# Minibinder replacements against a bacterial endo alpha-1,4 polygalactosaminidase

Target sequence: MPAPGTTWQWQLTGTIDTSLDVAMYDIDLFEAPQATIDALRAAGKKVICYFSAGSSEDWRSDASRFPAAALGNPLDGWPGERWLDTRSAGVRDVMKARLDLAVQKRCDGVEPDNVDGYTNGSGFPLTAATQLDYNRFLAAEAHARGLSIGLKNDLDQVRDLVGHFDWALNEECHAYDECEMLTPFIRAGKAVFHAEYVAASQANAVCADTKPLGLSTLIKRLDLDAWRVACP

Starting binder, 78 residues: MQGVRGNPLANFLQFLVRYASQSGDVEKFLSYFEEFVEKYANGEEREEFLEELESLLEFAKKYNPEFYEVAVSYLGSL

The site combines aromatic target residues (W59, W78), a loop running from L75 to G80, and a patch around L222 and D223. The binder meets it mainly through helix 1 and the N-terminal loop. Every structure and binding outcome here is a prediction, with no experimental measurement behind it.

Each mutant is compared with the parent, the best design up to that point. Replacements are always in the binder.

## 1. P8V and L13Y

P8V with L13Y is expected to improve binding. In helix 1, proline only grazes target G77, whereas valine packs against target D76. Tyrosine keeps leucine's contact with target L222 and adds packing and a hydrogen bond to D223, plausibly suiting a patch that is part greasy, part acidic. Either replacement could be responsible, and both enter the parent.

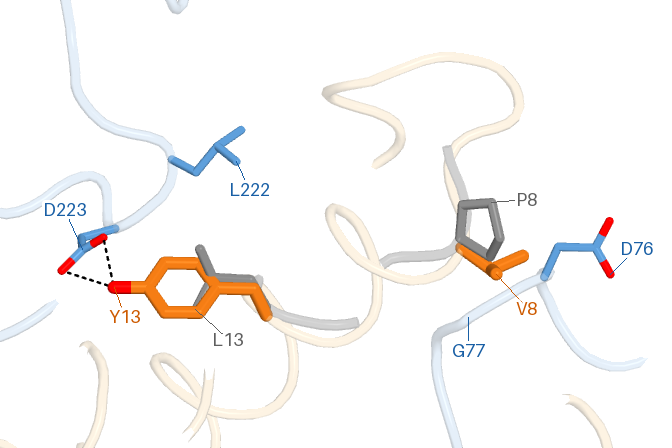
L13Y and P8V near target D76, G77, L222 and D223, with old side chains gray, new ones orange and target residues blue. Here and below, any dashes link polar atoms that lie close in one sampled model; the discussion ignores those that don't recur across predictions.

## 2. M1I and A10W

Binding-wise, the M1I/A10W variant is predicted to be impaired. The terminal methionine brushes target W78 and its neighbours, while isoleucine finds no lasting contact. Tryptophan in helix 1 does pack against target L222, but binder Q2 loses its hydrogen bond to target N114. The parent stays.

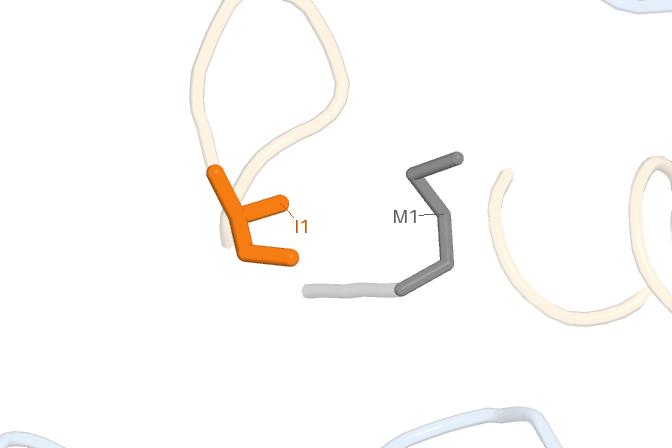
M1I, with the old binder overlaid on the new pose and no target residue near enough to draw.

## 3. R5H and S21D

With R5H and S21D, the modelled complex holds about as before. Histidine in the N-terminal loop gives up arginine's packing on target Y176 and salt bridge to E178. In helix 1, aspartate turns serine's glancing contact into packing on target T13 and a hydrogen bond to the G14 backbone. Loss and gain may cancel, and neither replacement is kept.

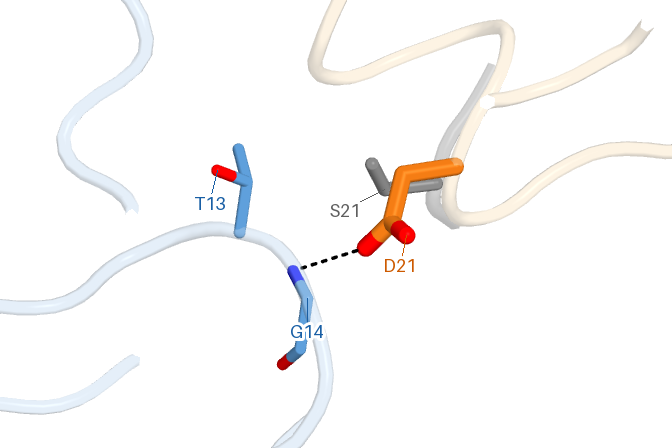
S21D beside target T13 and G14.

## 4. Y19F and Q22E

Y19F with Q22E is expected to weaken binding. Both rings at position 19 rest on target W59. Further along helix 1, glutamate trades glutamine's hydrogen bonds to target W59 and R60 for a salt bridge with R60. It also sits near target D28 and E31, so repulsion may outweigh that bridge. The parent stays.

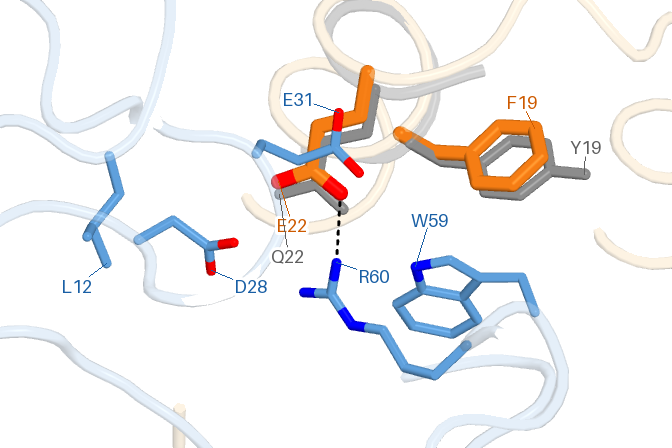
Q22E and Y19F among target L12, D28, E31, W59 and R60.

## 5. F15V and V17T

Binding-wise, the F15V/V17T variant is predicted to be severely impaired. Binder F15 lies against target W59, W78 and P79, and the smaller valine no longer reaches P79. Threonine at 17 keeps target D223 but loses T13. Thinner packing along helix 1 is a likely cause, and the pair is dropped.

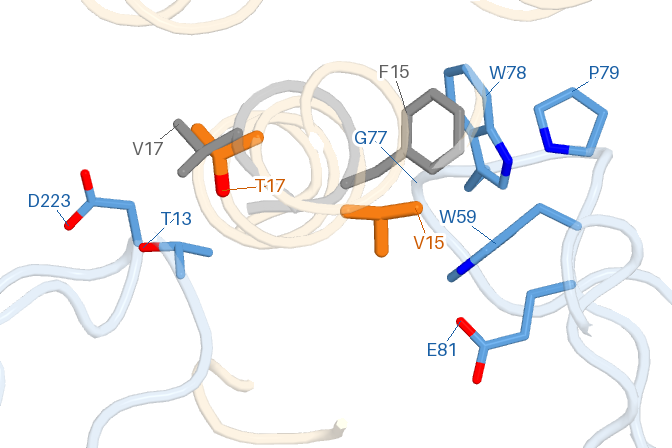
F15V and V17T with target T13, W59, W78, P79 and D223.

## 6. Y13L and F15Y

Owing to Y13L and F15Y, the computed complex weakens. Returning to leucine removes the contacts with target D223. Tyrosine at 15 keeps target W78 but leaves W59 and P79 for L75, G77 and E81, perhaps because its hydroxyl fits poorly where phenylalanine sits. The parent stays.

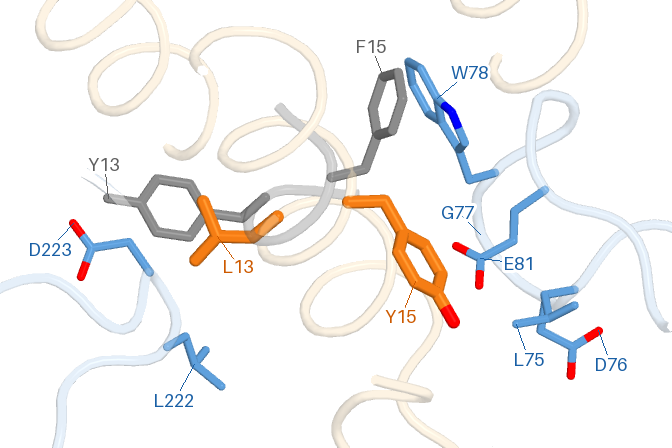
F15Y and Y13L with target L75, G77, W78, E81, L222 and D223.

## 7. Y13K and P65E

Y13K with P65E is expected to weaken binding sharply. Although target D223 is acidic, lysine settles on neither it nor L222, so tyrosine's packing and hydrogen bond both vanish. Position 65, in helix 4, has no stable target contact either way. The interface points to Y13K, though an effect of P65E on the fold remains possible. Neither is kept.

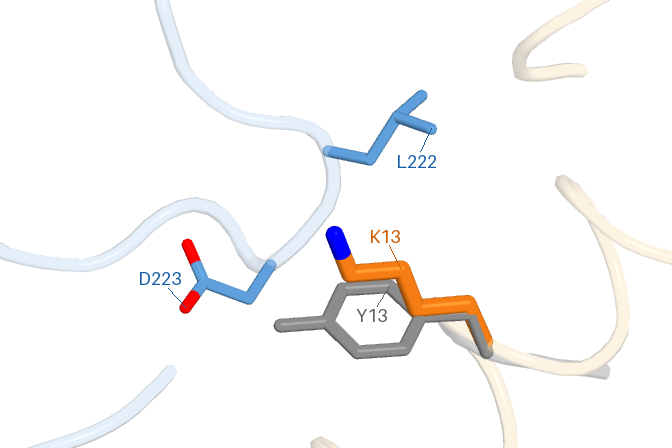
Y13K near target L222 and D223.

## 8. Q2I and Y19H

Binding-wise, the Q2I/Y19H variant is predicted to be much poorer. Binder Q2 packs on target W83 and hydrogen-bonds to N114; isoleucine packs on L75, W78 and N114 but cannot form that side-chain bond. Histidine still touches target W59, while nearby binder Q22 loses its bond to that residue. These polar losses may contribute. The parent stays.

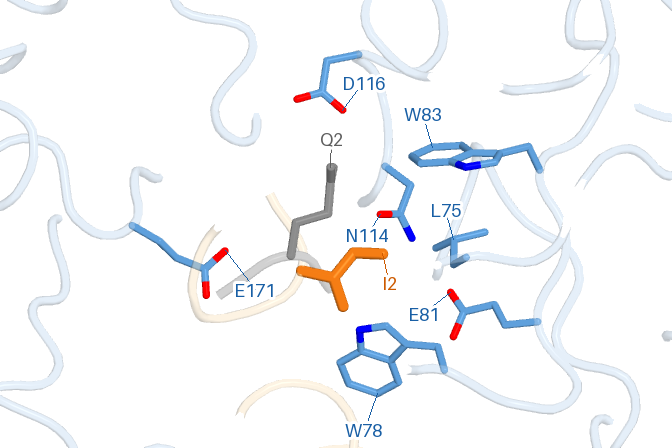
Q2I with target L75, W78, W83 and N114.

## 9. V4Q and K62R

With V4Q and K62R, the modelled complex is about as stable as before. Loop position 4 only skims the target with either side chain. Arginine in helix 3 turns lysine's slight contacts into salt bridges with target D223 and D225, but approaches the positive R221, which may offset them. Neither is kept.

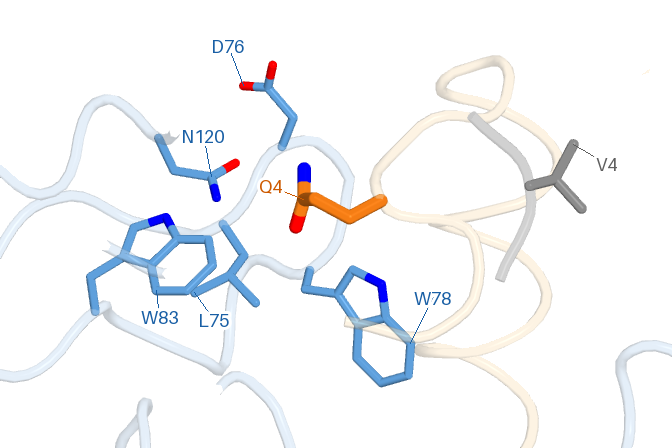
V4Q near target L75, D76, W83 and N120, with the old binder overlaid on the new pose.

## 10. Q2T and Y19Q

Q2T with Y19Q is expected to improve binding. Threonine leaves glutamine's partners, target W83 and N114, and packs among W10, Y50 and L224. The loop gains other contacts too: binder M1 on target L75, and binder V4 on target E172 and Y197. Glutamine at 19 still rests on target W59. A better-seated loop is the likeliest explanation, though Q2T is not isolated. Both enter the parent.

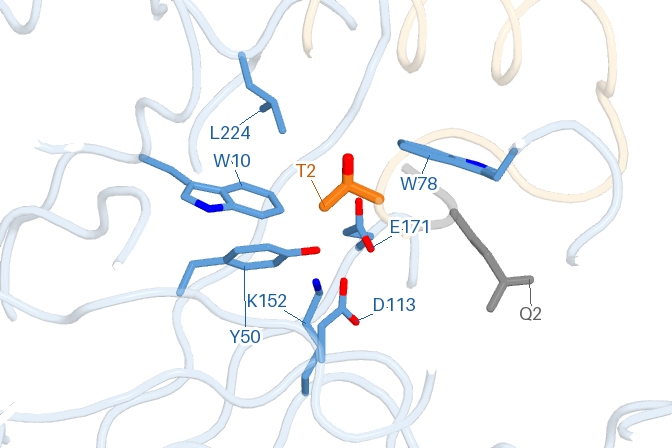
Q2T with target W10, Y50 and L224, the old binder overlaid on the new pose.

## 11. E34K and E52H

Binding-wise, the E34K/E52H variant is predicted to be improved. Position 34 in helix 2 has no lasting target contact, and position 52 in helix 3 only grazes target L222, before and after. Direct contacts do not explain the gain, although shedding negative charge might help against a site rich in acidic residues. Both enter the parent.

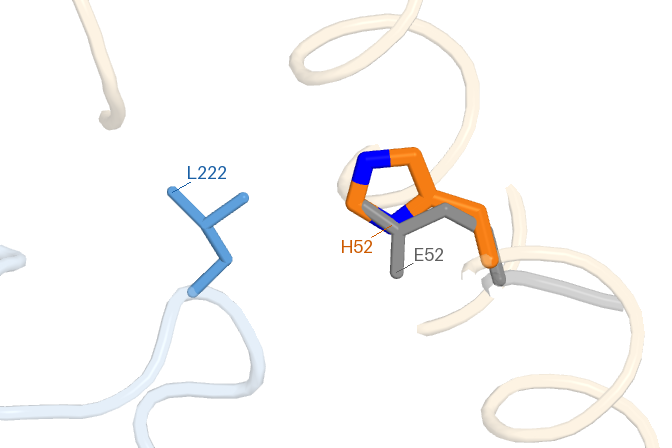
E52H near target L222.

## 12. F12M and Q19F

With F12M and Q19F, the computed complex holds much as before. In helix 1, methionine reproduces phenylalanine's packing on target G77 and P79, along with the backbone hydrogen bond to G77. Phenylalanine at 19 rests on target W59 as glutamine does. This tolerance casts suspicion on Q22E in mutant 4, though the parents differ. Neither is kept.

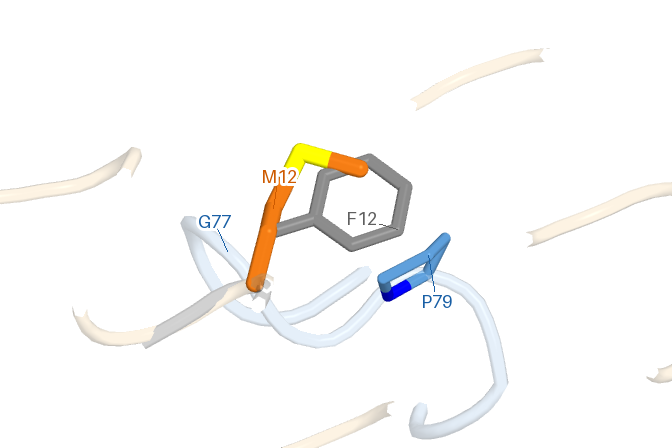
F12M against target G77 and P79.

## 13. F15L and V17Y

F15L with V17Y is expected to weaken binding greatly. In this parent, binder F15 spans target W59, W78, P79 and G80, but leucine retains only W59. The bulky tyrosine at 17 keeps target D223 and exchanges T13 for L222. Binder M1 also loses contacts, suggesting that the disturbance spreads beyond helix 1. The parent stays.

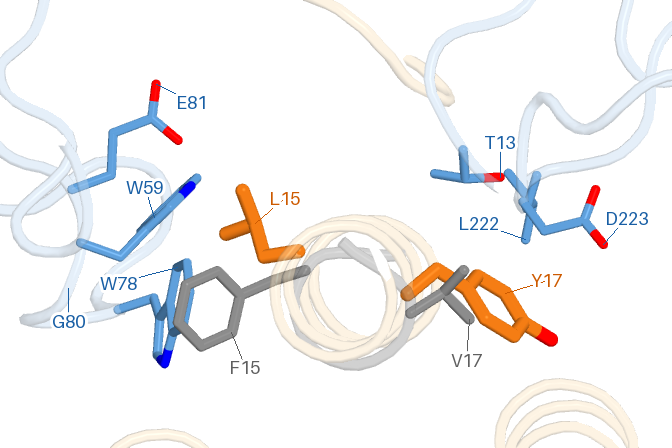
F15L and V17Y with target T13, W59, W78, G80, L222 and D223.

## 14. T2G and Y13R

Binding-wise, the T2G/Y13R variant is predicted to be badly impaired. Glycine forms a backbone hydrogen bond to target E171 but has no side chain to pack among W10, Y50 and L224. Arginine makes a salt bridge with target D223 yet loses tyrosine's packing there and on L222. Polar links seem a poor substitute for this packing, and the pair is dropped.

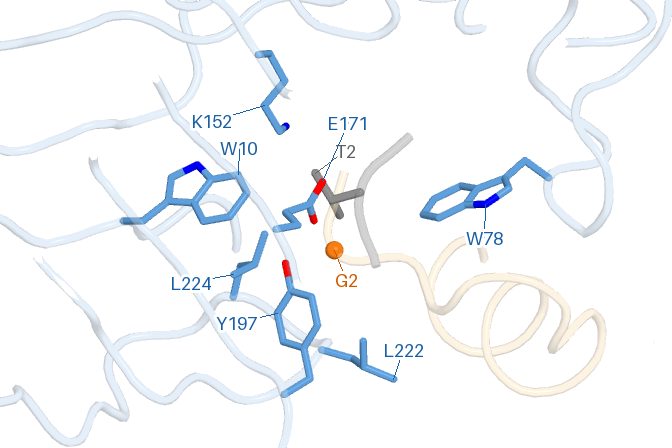
T2G with target W10, E171 and L224.

## 15. G3V and F15W

Owing to G3V and F15W, the modelled complex weakens markedly. Valine loses glycine's backbone hydrogen bond to target E171, and neighbouring binder residues M1, T2 and V4 each shed packing. Tryptophan keeps target W59, W78 and P79 and bonds to the P79 backbone, but loses G80. Either larger side chain could be crowding its place. The parent stays.

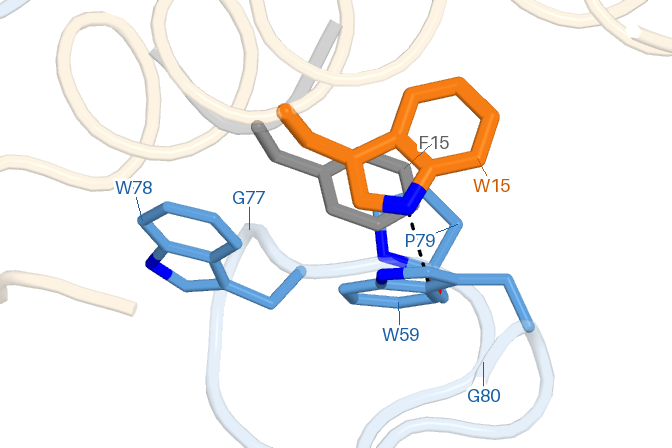
F15W among target W59, W78, P79 and G80.

## 16. F12Y and F59D

F12Y with F59D is expected to weaken binding substantially. Tyrosine keeps the backbone bond to target G77 and packing on P79, but no longer packs on G77. In helix 3, aspartate gives up phenylalanine's contact with target T13 and brings negative charge near target D223, whose hydrogen bond to binder Y13 disappears. Repulsion is a plausible cause. Neither is kept.

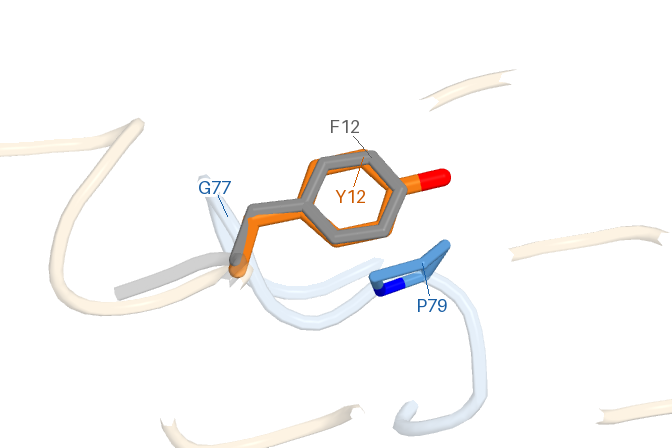
F12Y beside target G77 and P79.

## 17. F15L and Q19S

Binding-wise, the F15L/Q19S variant is predicted to be far poorer. Leucine this time holds only target W78, and serine appears too short to reach target W59, so neither position packs on that ring. Binder M1 again loses contacts. The parent stays.

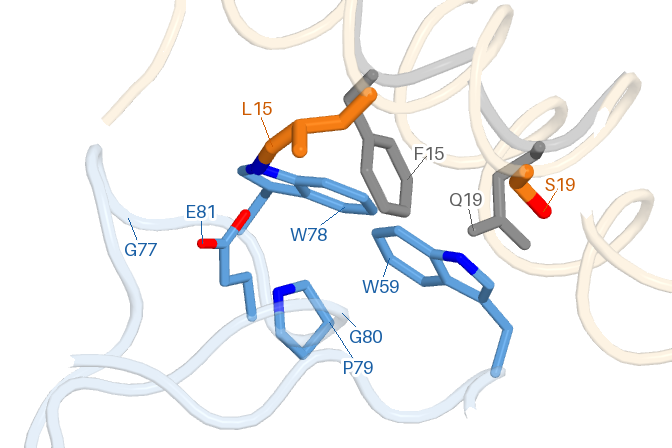
F15L and Q19S with target W59, W78, P79 and G80.

## 18. G3R and Y63H

Owing to G3R and Y63H, the computed complex weakens. Arginine preserves the loop's backbone bond to target E171 and adds a salt bridge with D116. Histidine in helix 3 packs on target G14 as tyrosine does. The cost may be indirect, since binder T2 loses target Y50 and binder Y13 loses its bond to target D223. The parent stays.

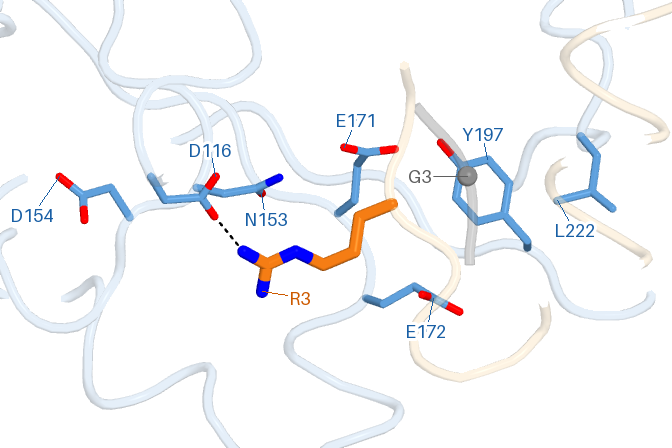
G3R with target D116, E171 and E172.

## The resulting design

The best design is mutant 11, carrying Q2T, P8V, L13Y, Y19Q, E34K and E52H. It is predicted to bind far better than the start, and its interface is modelled with confidence.

Final sequence: MTGVRGNVLANFYQFLVRQASQSGDVEKFLSYFKEFVEKYANGEEREEFLEHLESLLEFAKKYNPEFYEVAVSYLGSL

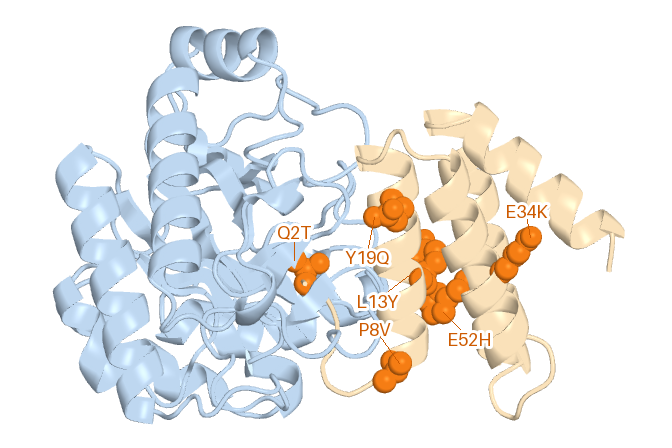
The final complex, with the target pale blue, the binder pale orange and side chains that differ from the start as orange spheres.

## What this target wants

All replacements come in pairs, so preferences at single positions are inferences. The predictions most consistently favor binder F15, against target W59, W78, P79 and G80, and binder Y13, which both covers target L222 and hydrogen-bonds to D223. Every mutant that replaces either fares worse, whether with a smaller side chain or another ring at 15, or with leucine or a positive charge at 13.

In the N-terminal loop, the predictions favor a compact threonine at 2 among target W10, Y50 and L224, followed by glycine, whose backbone bonds to target E171. Along helix 1, they favor valine at 8 and 17 and a neutral hydrogen-bonding glutamine at 22. Position 12 appears to accept phenylalanine or methionine against target G77 and P79, and position 19 glutamine or phenylalanine against target W59.

The models argue against negative charge at binder positions 22 and 59, near target D28, E31 and D223, and against trading packing for a salt bridge. No mutant whose new side chain forms a salt bridge is predicted to bind better than its parent.